Interviewer: The target is an anti-sigma factor antagonist from Micromonosporaceae, possibly just one domain of it.
Target sequence: MNVSRHDDGAGAVRLALAGELELSTVDQLREHVTREFGTVQRPQQLVIDMAAVTFCDSTGLAALIDARATAADHHADFSVINPSRMTRTIMQVTGLLELLTGADEPCPL
Starting binder, a minibinder: MASRKFSKSEIRFFLEIALLLRDKIEEYRRYYEENGNPELAAEYSRYLDRRDESISELKEALA

This is the structural model for those sequences.
């Protein structure tokens, strides 16, 4: 998995993930998030961009929940953007969509 | 019931994910409650309610 950091301005940092977010790769995300909030210029908003993520399992979702908690601990806004259709569907039907993306949409069930 | 476009094997997969991650959210709720952050604890409590509803809906879809 690759993590690309983008400074989107106004205190917003976007971490663009590419590949698979799962047990063998989630530590890369956790390390990048920890690093962002341990620097002198801590973000006011953390955005996880999943446009290039091809697979995400429960371990991957757990790591996103951890990232949200880290941002909240530092009083930063958090969102996940561009989840694949399958990942978004998993978030919707498992009740994670609002927590991770801020969207409050009806369950598709 | 509005279960459309999902097979029973997909619904079982979603239910497994929902159950596994419920424990993680409960841990965060407890952590924030015990460490003097009732606002975040309440946020996680709302999420737990949402998840329990989702779990119920998934179980009904398997019936």
């Amino acid at each position: 998995m690759n993590v690309s950091r983008h400074d989107d301005g106004a205190g917003a940092v976007r971490l663009a993930l590419a590949g698979e977010l799962e047990l063998s790769t989630v530590d890369q995300l956790r390390e990048h998030v920890t690093r962002e909030f341990g620097t002198v210029q801590r973000p006011q908003q953390l955005v996880i961009d999943m446009a290039a993520v091809t697979f995400c399992d429960s371990t991957g979702l757990a790591a996103l929940i951890d990232a949200r908690a880290t941002a909240a601990d530092h009083h930063a806004d958090f969102s996940v953007i561009n989840p694949s259709r399958m990942t978004r569907t998993i978030m919707q039907v498992t009740g994670l969509l609002e927590l991770l993306t801020g969207a409050d949409e009806p369950c598709p069930l | 019931m509005a279960s459309r476009k999902f097979s029973k094997s997909e619904i079982r997969f979603f239910l497994e994910i929902a159950l596994l991650l419920r424990d993680k959210i409960e841990e965060y709720r407890r952590y924030y409650e015990e460490n003097g952050n009732p606002e975040l604890a309440a946020e996680y409590s709302r999420y737990l309610d949402r998840r329990d509803e989702s779990i119920s809906e998934l179980k009904e879809a398997l019936a």
Every structure and outcome here is computed: the verdicts reflect how good an interface is predicted to be, and no experiment stands behind them. The first step makes three replacements at once in the binder: A to G at position 2, Y to K at position 44 and Y to E at position 47. What do the old residues touch?

Designer: A2, in the loop at the start of the chain, rests against the target's L109. Y44 and Y47 are both on helix 2; Y44 makes only light contact with the target's R68 and A69, while Y47 lies against L99. With all three replaced, predicted binding is reduced, and the starting design stays the baseline. The model no longer settles on a dependable placement, so there are no new contacts to read. Since the replacements come together, none can be singled out for blame.

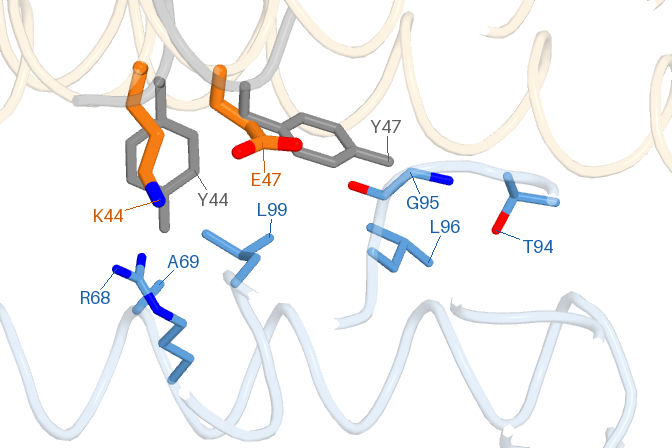
Y to E at position 47 and Y to K at position 44, near the target's R68, A69 and L99, with old side chains gray, new ones orange and target residues blue. Dashes in these pictures mark polar contacts in a single prediction; the text goes by what most predictions agree on, which may be fewer bonds.

Interviewer: The second step is F to W at position 6, in the same opening loop. What is F6 doing?

Designer: It packs against the target's T89, V93 and L109. With tryptophan, predicted binding is essentially unchanged, so the baseline stays. W6 keeps T89 but loses the other two, and the binder's L58 also lets go of L109. One large aromatic side chain replaces another, which may be why the loss costs so little.

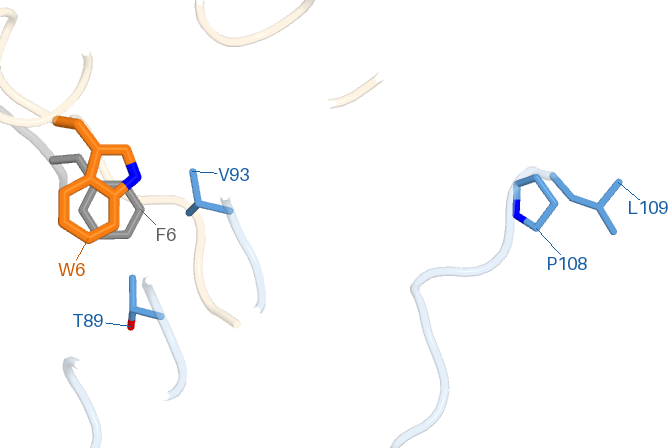
F to W at position 6, with the target's T89, V93, P108 and L109.

Interviewer: Now F to R at position 14, on helix 1.

Designer: F14 sits against I90 and V93, two greasy target residues. Predicted affinity is far lower with arginine, and the baseline is kept. The model finds no pose it can trust. A likely reason is that a charged side chain is a poor partner for a greasy patch that an aromatic ring covers well.

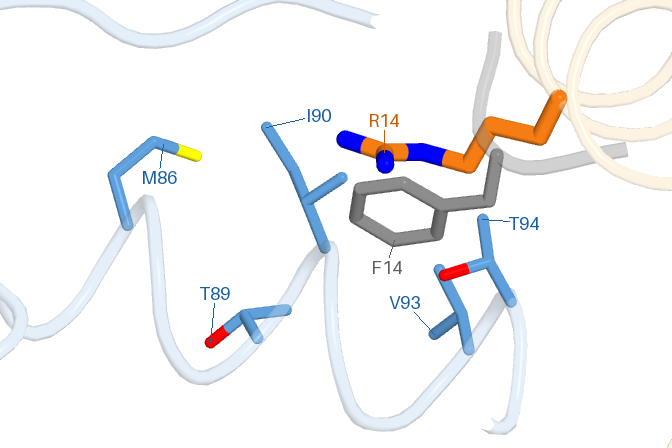
F to R at position 14, with the target's M86, T89, I90, V93 and T94.

Interviewer: The next step returns to position 47 on helix 2, this time Y to D alone.

Designer: Y47 packs on the target's L99 in the baseline. With aspartate, predicted binding is much improved, and this design becomes the new baseline. D47 itself only grazes T94, G95, L96 and L99. Around it, the binder's Y44 now packs on L99, and the S54 side chain hydrogen-bonds to the backbone of V93. There are losses too: Y28 no longer packs on D66, L40 on A72, or R51 on L96. Perhaps the smaller side chain leaves L99 free for Y44, but the contacts don't fully account for so large a gain.

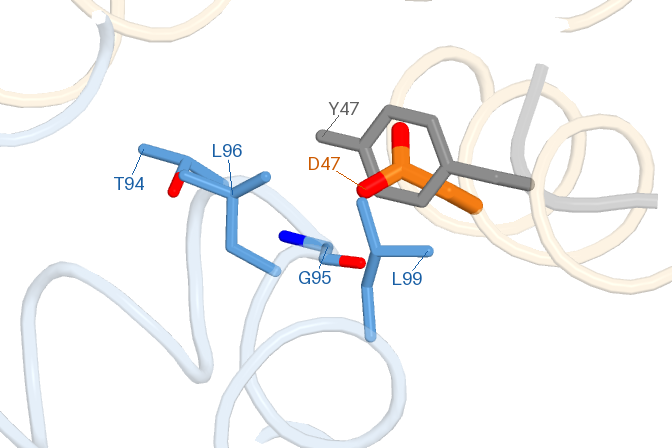
Y to D at position 47, with the target's T94, G95, L96 and L99.

Interviewer: On that new baseline, N to R at position 37, in the loop between the helices.

Designer: N37 has no steady contact with the target. With arginine, predicted affinity is higher, and the replacement is carried forward. The R37 side chain hydrogen-bonds to the backbone of the target's A72. Arginine is longer than asparagine and positively charged, so added reach is a plausible reason, though this step alone can't show that the hydrogen bond itself matters.

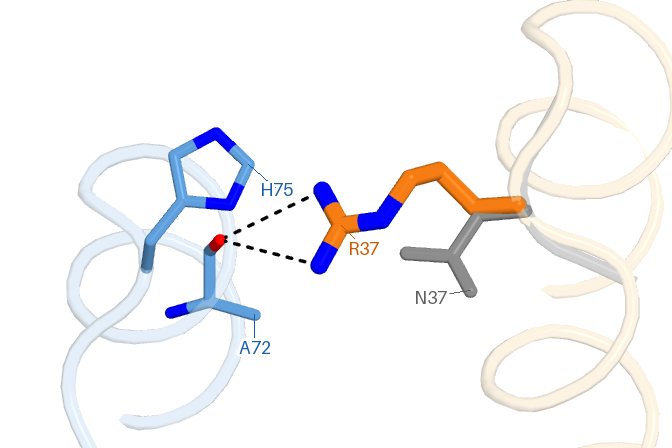
N to R at position 37, with the target's A72 and H75.

Interviewer: Then K to R at position 59, towards the end of helix 2.

Designer: K59 touches nothing steadily on the target. Predicted binding is unchanged, and the baseline stands. R59 makes no steady contact either. Swapping one positive side chain for another away from the interface would be expected to matter little.

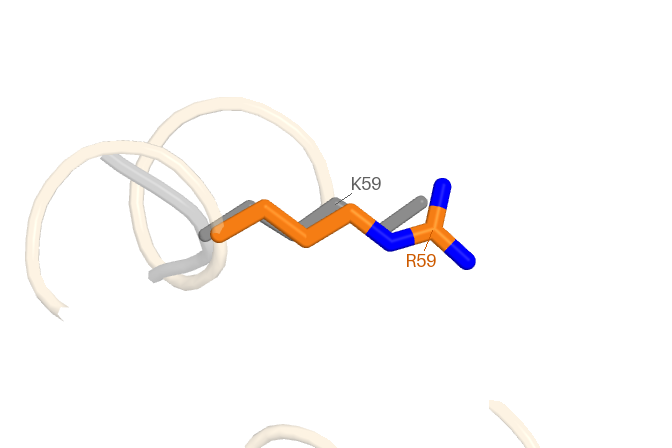
K to R at position 59, where no target residue is close enough to be drawn.

Interviewer: K to H at position 24, on helix 1?

Designer: K24 lies along the target's A62 and I65 and forms a salt bridge with D66. With histidine, predicted affinity drops a long way, so lysine stays in the baseline. H24 still packs on A62 and I65, but it has a hydrogen bond to D66 in place of the salt bridge, while the binder's D47 gains packing on L99. Histidine is mostly uncharged at neutral pH, so the likely cost is a weaker attraction to the acidic D66.

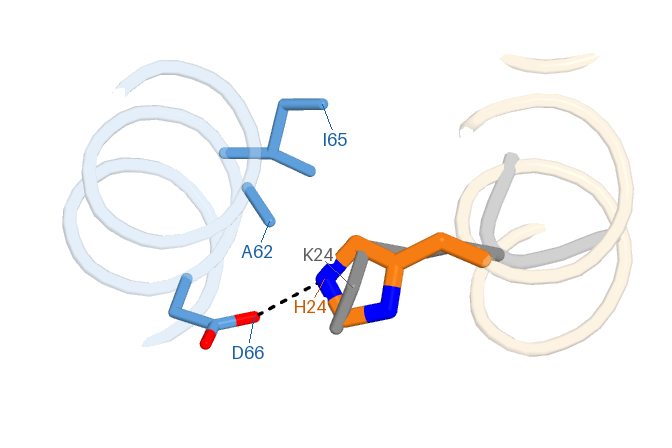
K to H at position 24, with the target's A62, I65 and D66.

Interviewer: Next, L to K at position 40, on helix 2.

Designer: L40 packs on the target's A72. Predicted binding is greatly reduced by lysine, and the baseline doesn't move. K40 still reaches A72, and the binder's L58 even gains V93, but the new positive charge sits close to the target's R68. Repulsion between like charges is the probable reason.

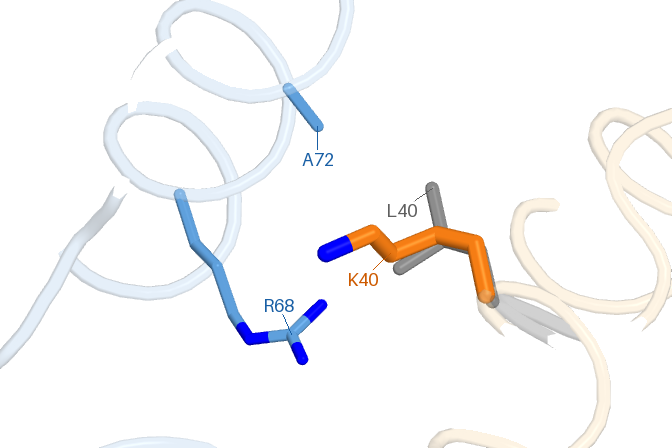
L to K at position 40, with the target's R68 and A72.

Interviewer: S to T at position 54, further along helix 2, adds a single methyl group. What does S54 contribute?

Designer: Its side chain hydrogen-bonds to the backbone of the target's V93. With threonine, predicted affinity is lower, and the baseline keeps serine. T54 only brushes V93 and T94, and the hydrogen bond is gone, although the binder's F6 picks up V93. The extra bulk may not fit where serine does.

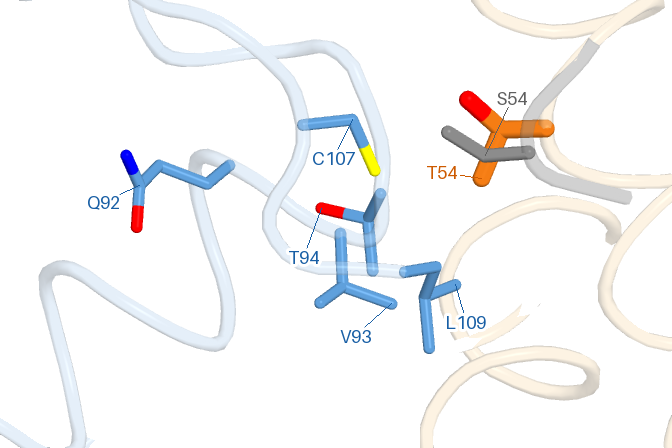
S to T at position 54, with the target's Q92, V93, T94, C107 and L109.

Interviewer: E to I at position 43, also on helix 2, takes away a charge.

Designer: That charge makes a salt bridge with the target's R68. Even so, predicted binding holds level, and the baseline is kept as it is. I43 packs on L99 instead. It looks like a trade, with greasy contact making up for the lost charge pairing.

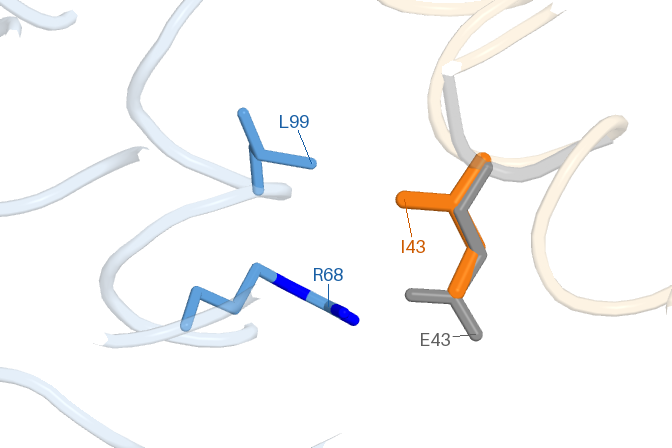
E to I at position 43, with the target's R68 and L99.

Interviewer: Back on helix 1, Y to K at position 28.

Designer: Y28 packs on the target's I65 and A69 and hydrogen-bonds to D66. Predicted affinity is far lower with lysine, and the baseline retains tyrosine. K28 still packs on I65 and A69, and it forms a salt bridge with D66; the binder's R51 also gains L96. On paper little is missing, so the contact list doesn't explain the fall. The loss of the broad aromatic ring is the likeliest cause.

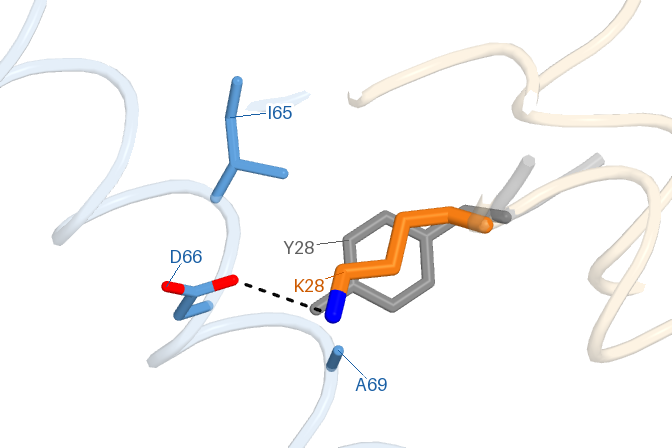
Y to K at position 28, with the target's I65, D66 and A69.

Interviewer: M to S at position 1, the very first residue?

Designer: M1 has no steady contact with the target. With serine, predicted binding is improved, and the design becomes the baseline. S1 makes no steady contact either, so nothing at the interface explains the gain.

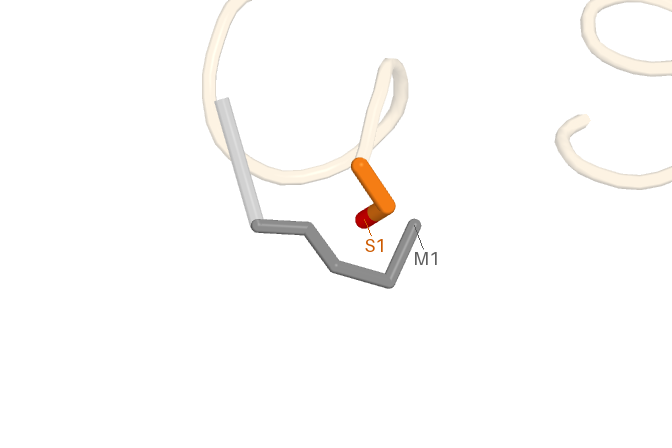
M to S at position 1, with the old binder laid onto the new pose and no target residue close enough to be drawn.

Interviewer: Position 47 again, now D to K.

Designer: D47 lightly touches the target's G95, L96 and L99. With lysine, predicted affinity falls steeply, and the baseline keeps aspartate. K47 packs on L99 and forms a salt bridge with E98. The binder's L21, I25 and Y28 gain packing on L96, L99 and D66. Against that, F13 loses I90, Y44 loses L99, and R46 loses its own salt bridge with E98. So the new charge pairing may largely replace one the binder already has.

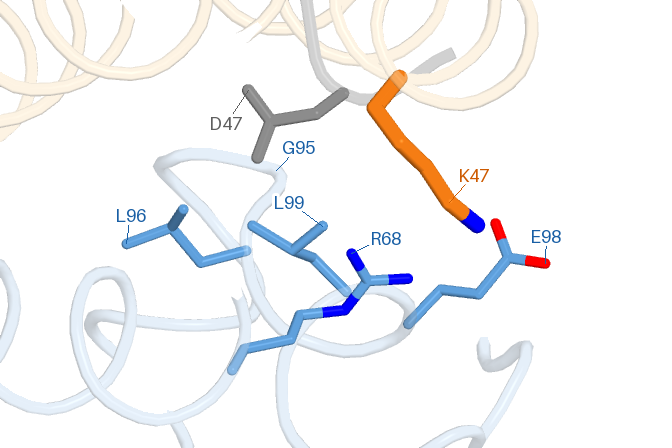
D to K at position 47, with the target's R68, G95, L96, E98 and L99.

Interviewer: L to W at position 58, near the end of helix 2, is a large increase in size.

Designer: L58 packs on the target's L109. Predicted binding is reduced by tryptophan, and the baseline stays put. W58 turns to V93 instead. The binder's F6 swaps L109 for V93 and L40 gains A72, but F14 loses I90 and R50 loses its salt bridge with D104. The larger side chain probably disturbs its neighbours.

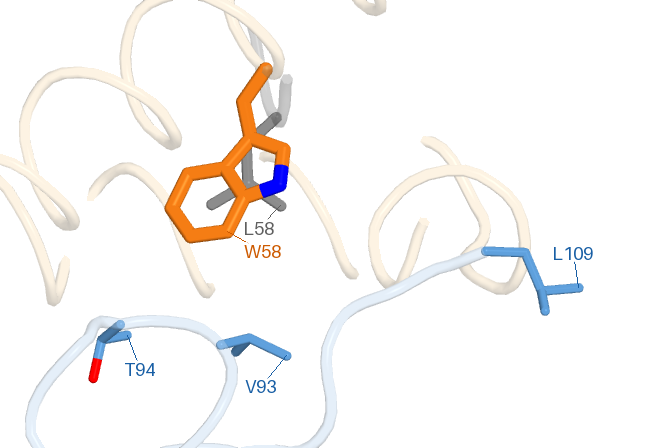
L to W at position 58, with the target's V93, T94 and L109.

Interviewer: L to I at position 40, then, where lysine has already been tried.

Designer: In this baseline L40 makes light contact with the target's R68 and A72. With isoleucine, predicted affinity is about the same, and the baseline is retained. I40 has the same light contacts, though the binder's L21 loses I65 and Y44 loses a hydrogen bond to R68. The two side chains are alike in size and greasiness, which fits the level result.

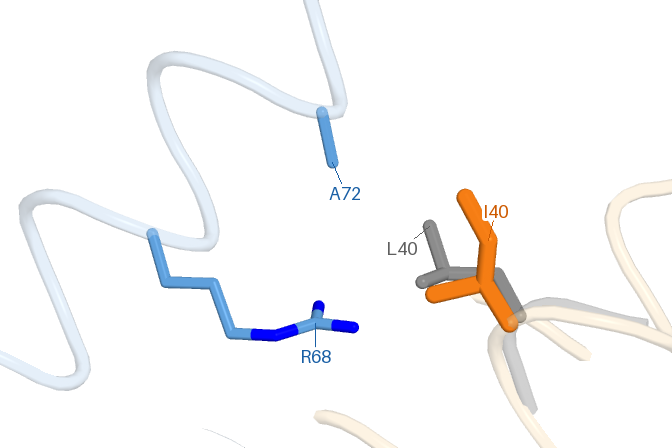
L to I at position 40, with the target's R68 and A72.

Interviewer: The next step makes three replacements together: S to L at position 3 in the opening loop, and A to H at position 41 and R to M at position 51, both on helix 2.

Designer: S3 and A41 have no steady target contact, while the R51 side chain hydrogen-bonds to the backbone of the target's T94. With all three in place, predicted binding is improved, and the trio enters the baseline. L3 packs on V93 and M51 on G95 and L96; H41 still touches nothing steadily. The binder's L21 gains L96 and Y28 regains D66, while F6 loses L109, F13 loses I90 and Y44 loses L99. K24 also comes near R30, a like charge. Added greasy contact is a reasonable explanation, but nothing separates the three contributions.

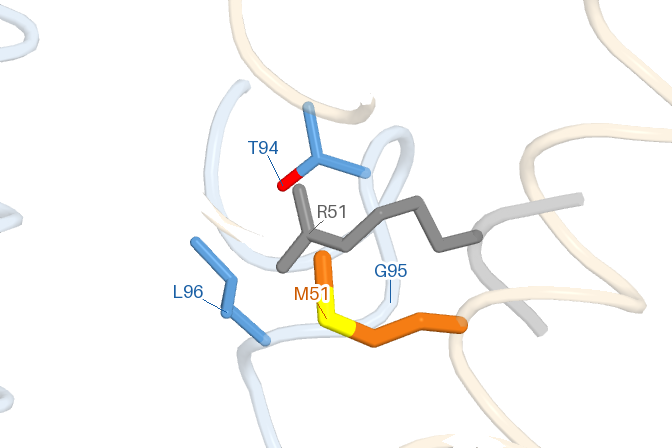
R to M at position 51, with the target's T94, G95 and L96.

Interviewer: R to K at position 37, in the loop between the helices?

Designer: The R37 side chain hydrogen-bonds to the backbone of the target's A72 and to H75. With lysine, predicted binding is unchanged, and arginine stays in the baseline. K37 has no steady contact, and the binder's Y32 loses its hydrogen bond to the backbone of A69. The hydrogen bonds at 37 therefore seem not to be essential. What arginine and lysine share is length and positive charge, and that may be what counts.

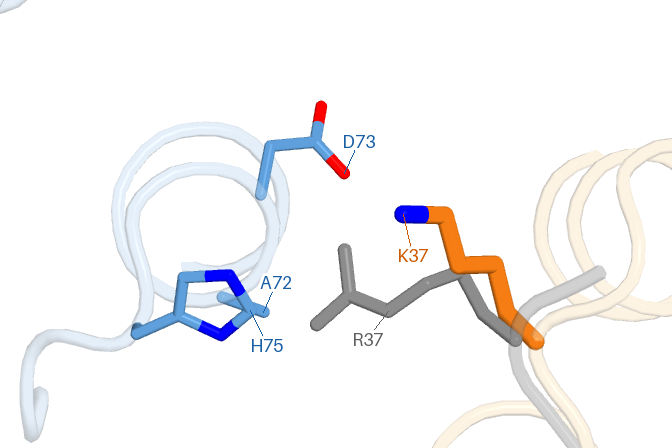
R to K at position 37, with the target's A72, D73 and H75.

Interviewer: And I to M at position 25, on helix 1.

Designer: I25 packs on the target's I65. Predicted affinity is about the same with methionine, so the baseline remains. M25 packs on I65 as well, which suits a swap between two greasy side chains.

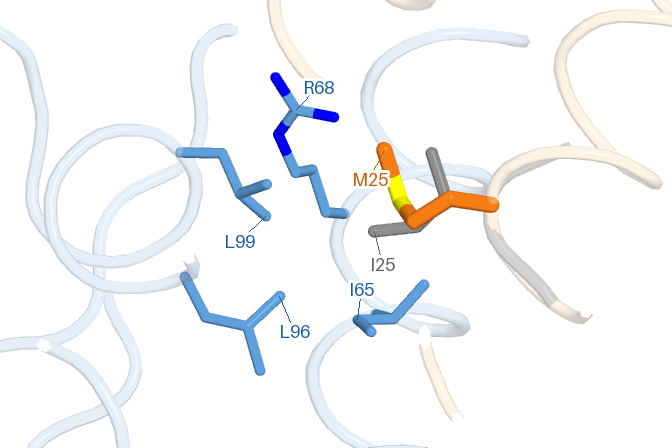
I to M at position 25, with the target's I65, R68, L96 and L99.

Interviewer: Which design stands at the end?

Designer: The baseline that carries D47, R37, S1, L3, H41 and M51. Its predicted affinity is far higher than the starting design's, and the model is confident of its interface.
Final binder: SALRKFSKSEIRFFLEIALLLRDKIEEYRRYYEENGRPELHAEYSRDLDRMDESISELKEALA

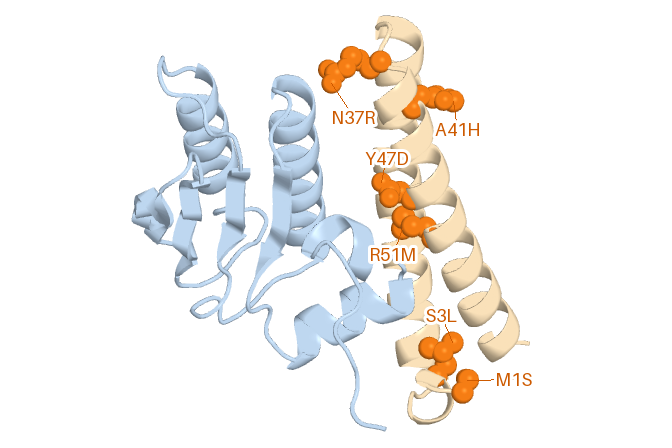
The whole final complex, with the target in pale blue, the binder in pale orange and the side chains that differ from the start as orange spheres.

Interviewer: So what does this target want from a binder?

Designer: The predictions favor a greasy, partly aromatic face on helix 1, with charges placed precisely. Position 14 wants an aromatic side chain against I90 and V93, not arginine. Position 28 wants tyrosine beside I65, D66 and A69; lysine does badly there even with a salt bridge. Position 24 wants lysine, whose full charge faces D66. I17, A18 and L21 add greasy contacts in the model, but they are never varied.

On helix 2, position 40 should stay greasy, as leucine or isoleucine, because a positive charge there sits near R68. Position 47 favors aspartate strongly over tyrosine and lysine; glutamate is tried only alongside other replacements, so it remains open. Serine is preferred to threonine at 54, and leucine to tryptophan at 58. Position 43 accepts either glutamate or isoleucine.

In the loop between the helices, a long positive side chain at 37 looks better than asparagine. Leucine at 3 and methionine at 51 are promising, but they arrive together with histidine at 41, so their separate worth is unknown. The gain from serine at position 1 has no visible cause.

What to avoid, then, is charge on the greasy patch around I90 and V93, extra positive charge near R68, and added bulk at 54 or 58. A new contact is also no guarantee: lysine at 28 and at 47 each forms a salt bridge, and each is predicted to bind far worse.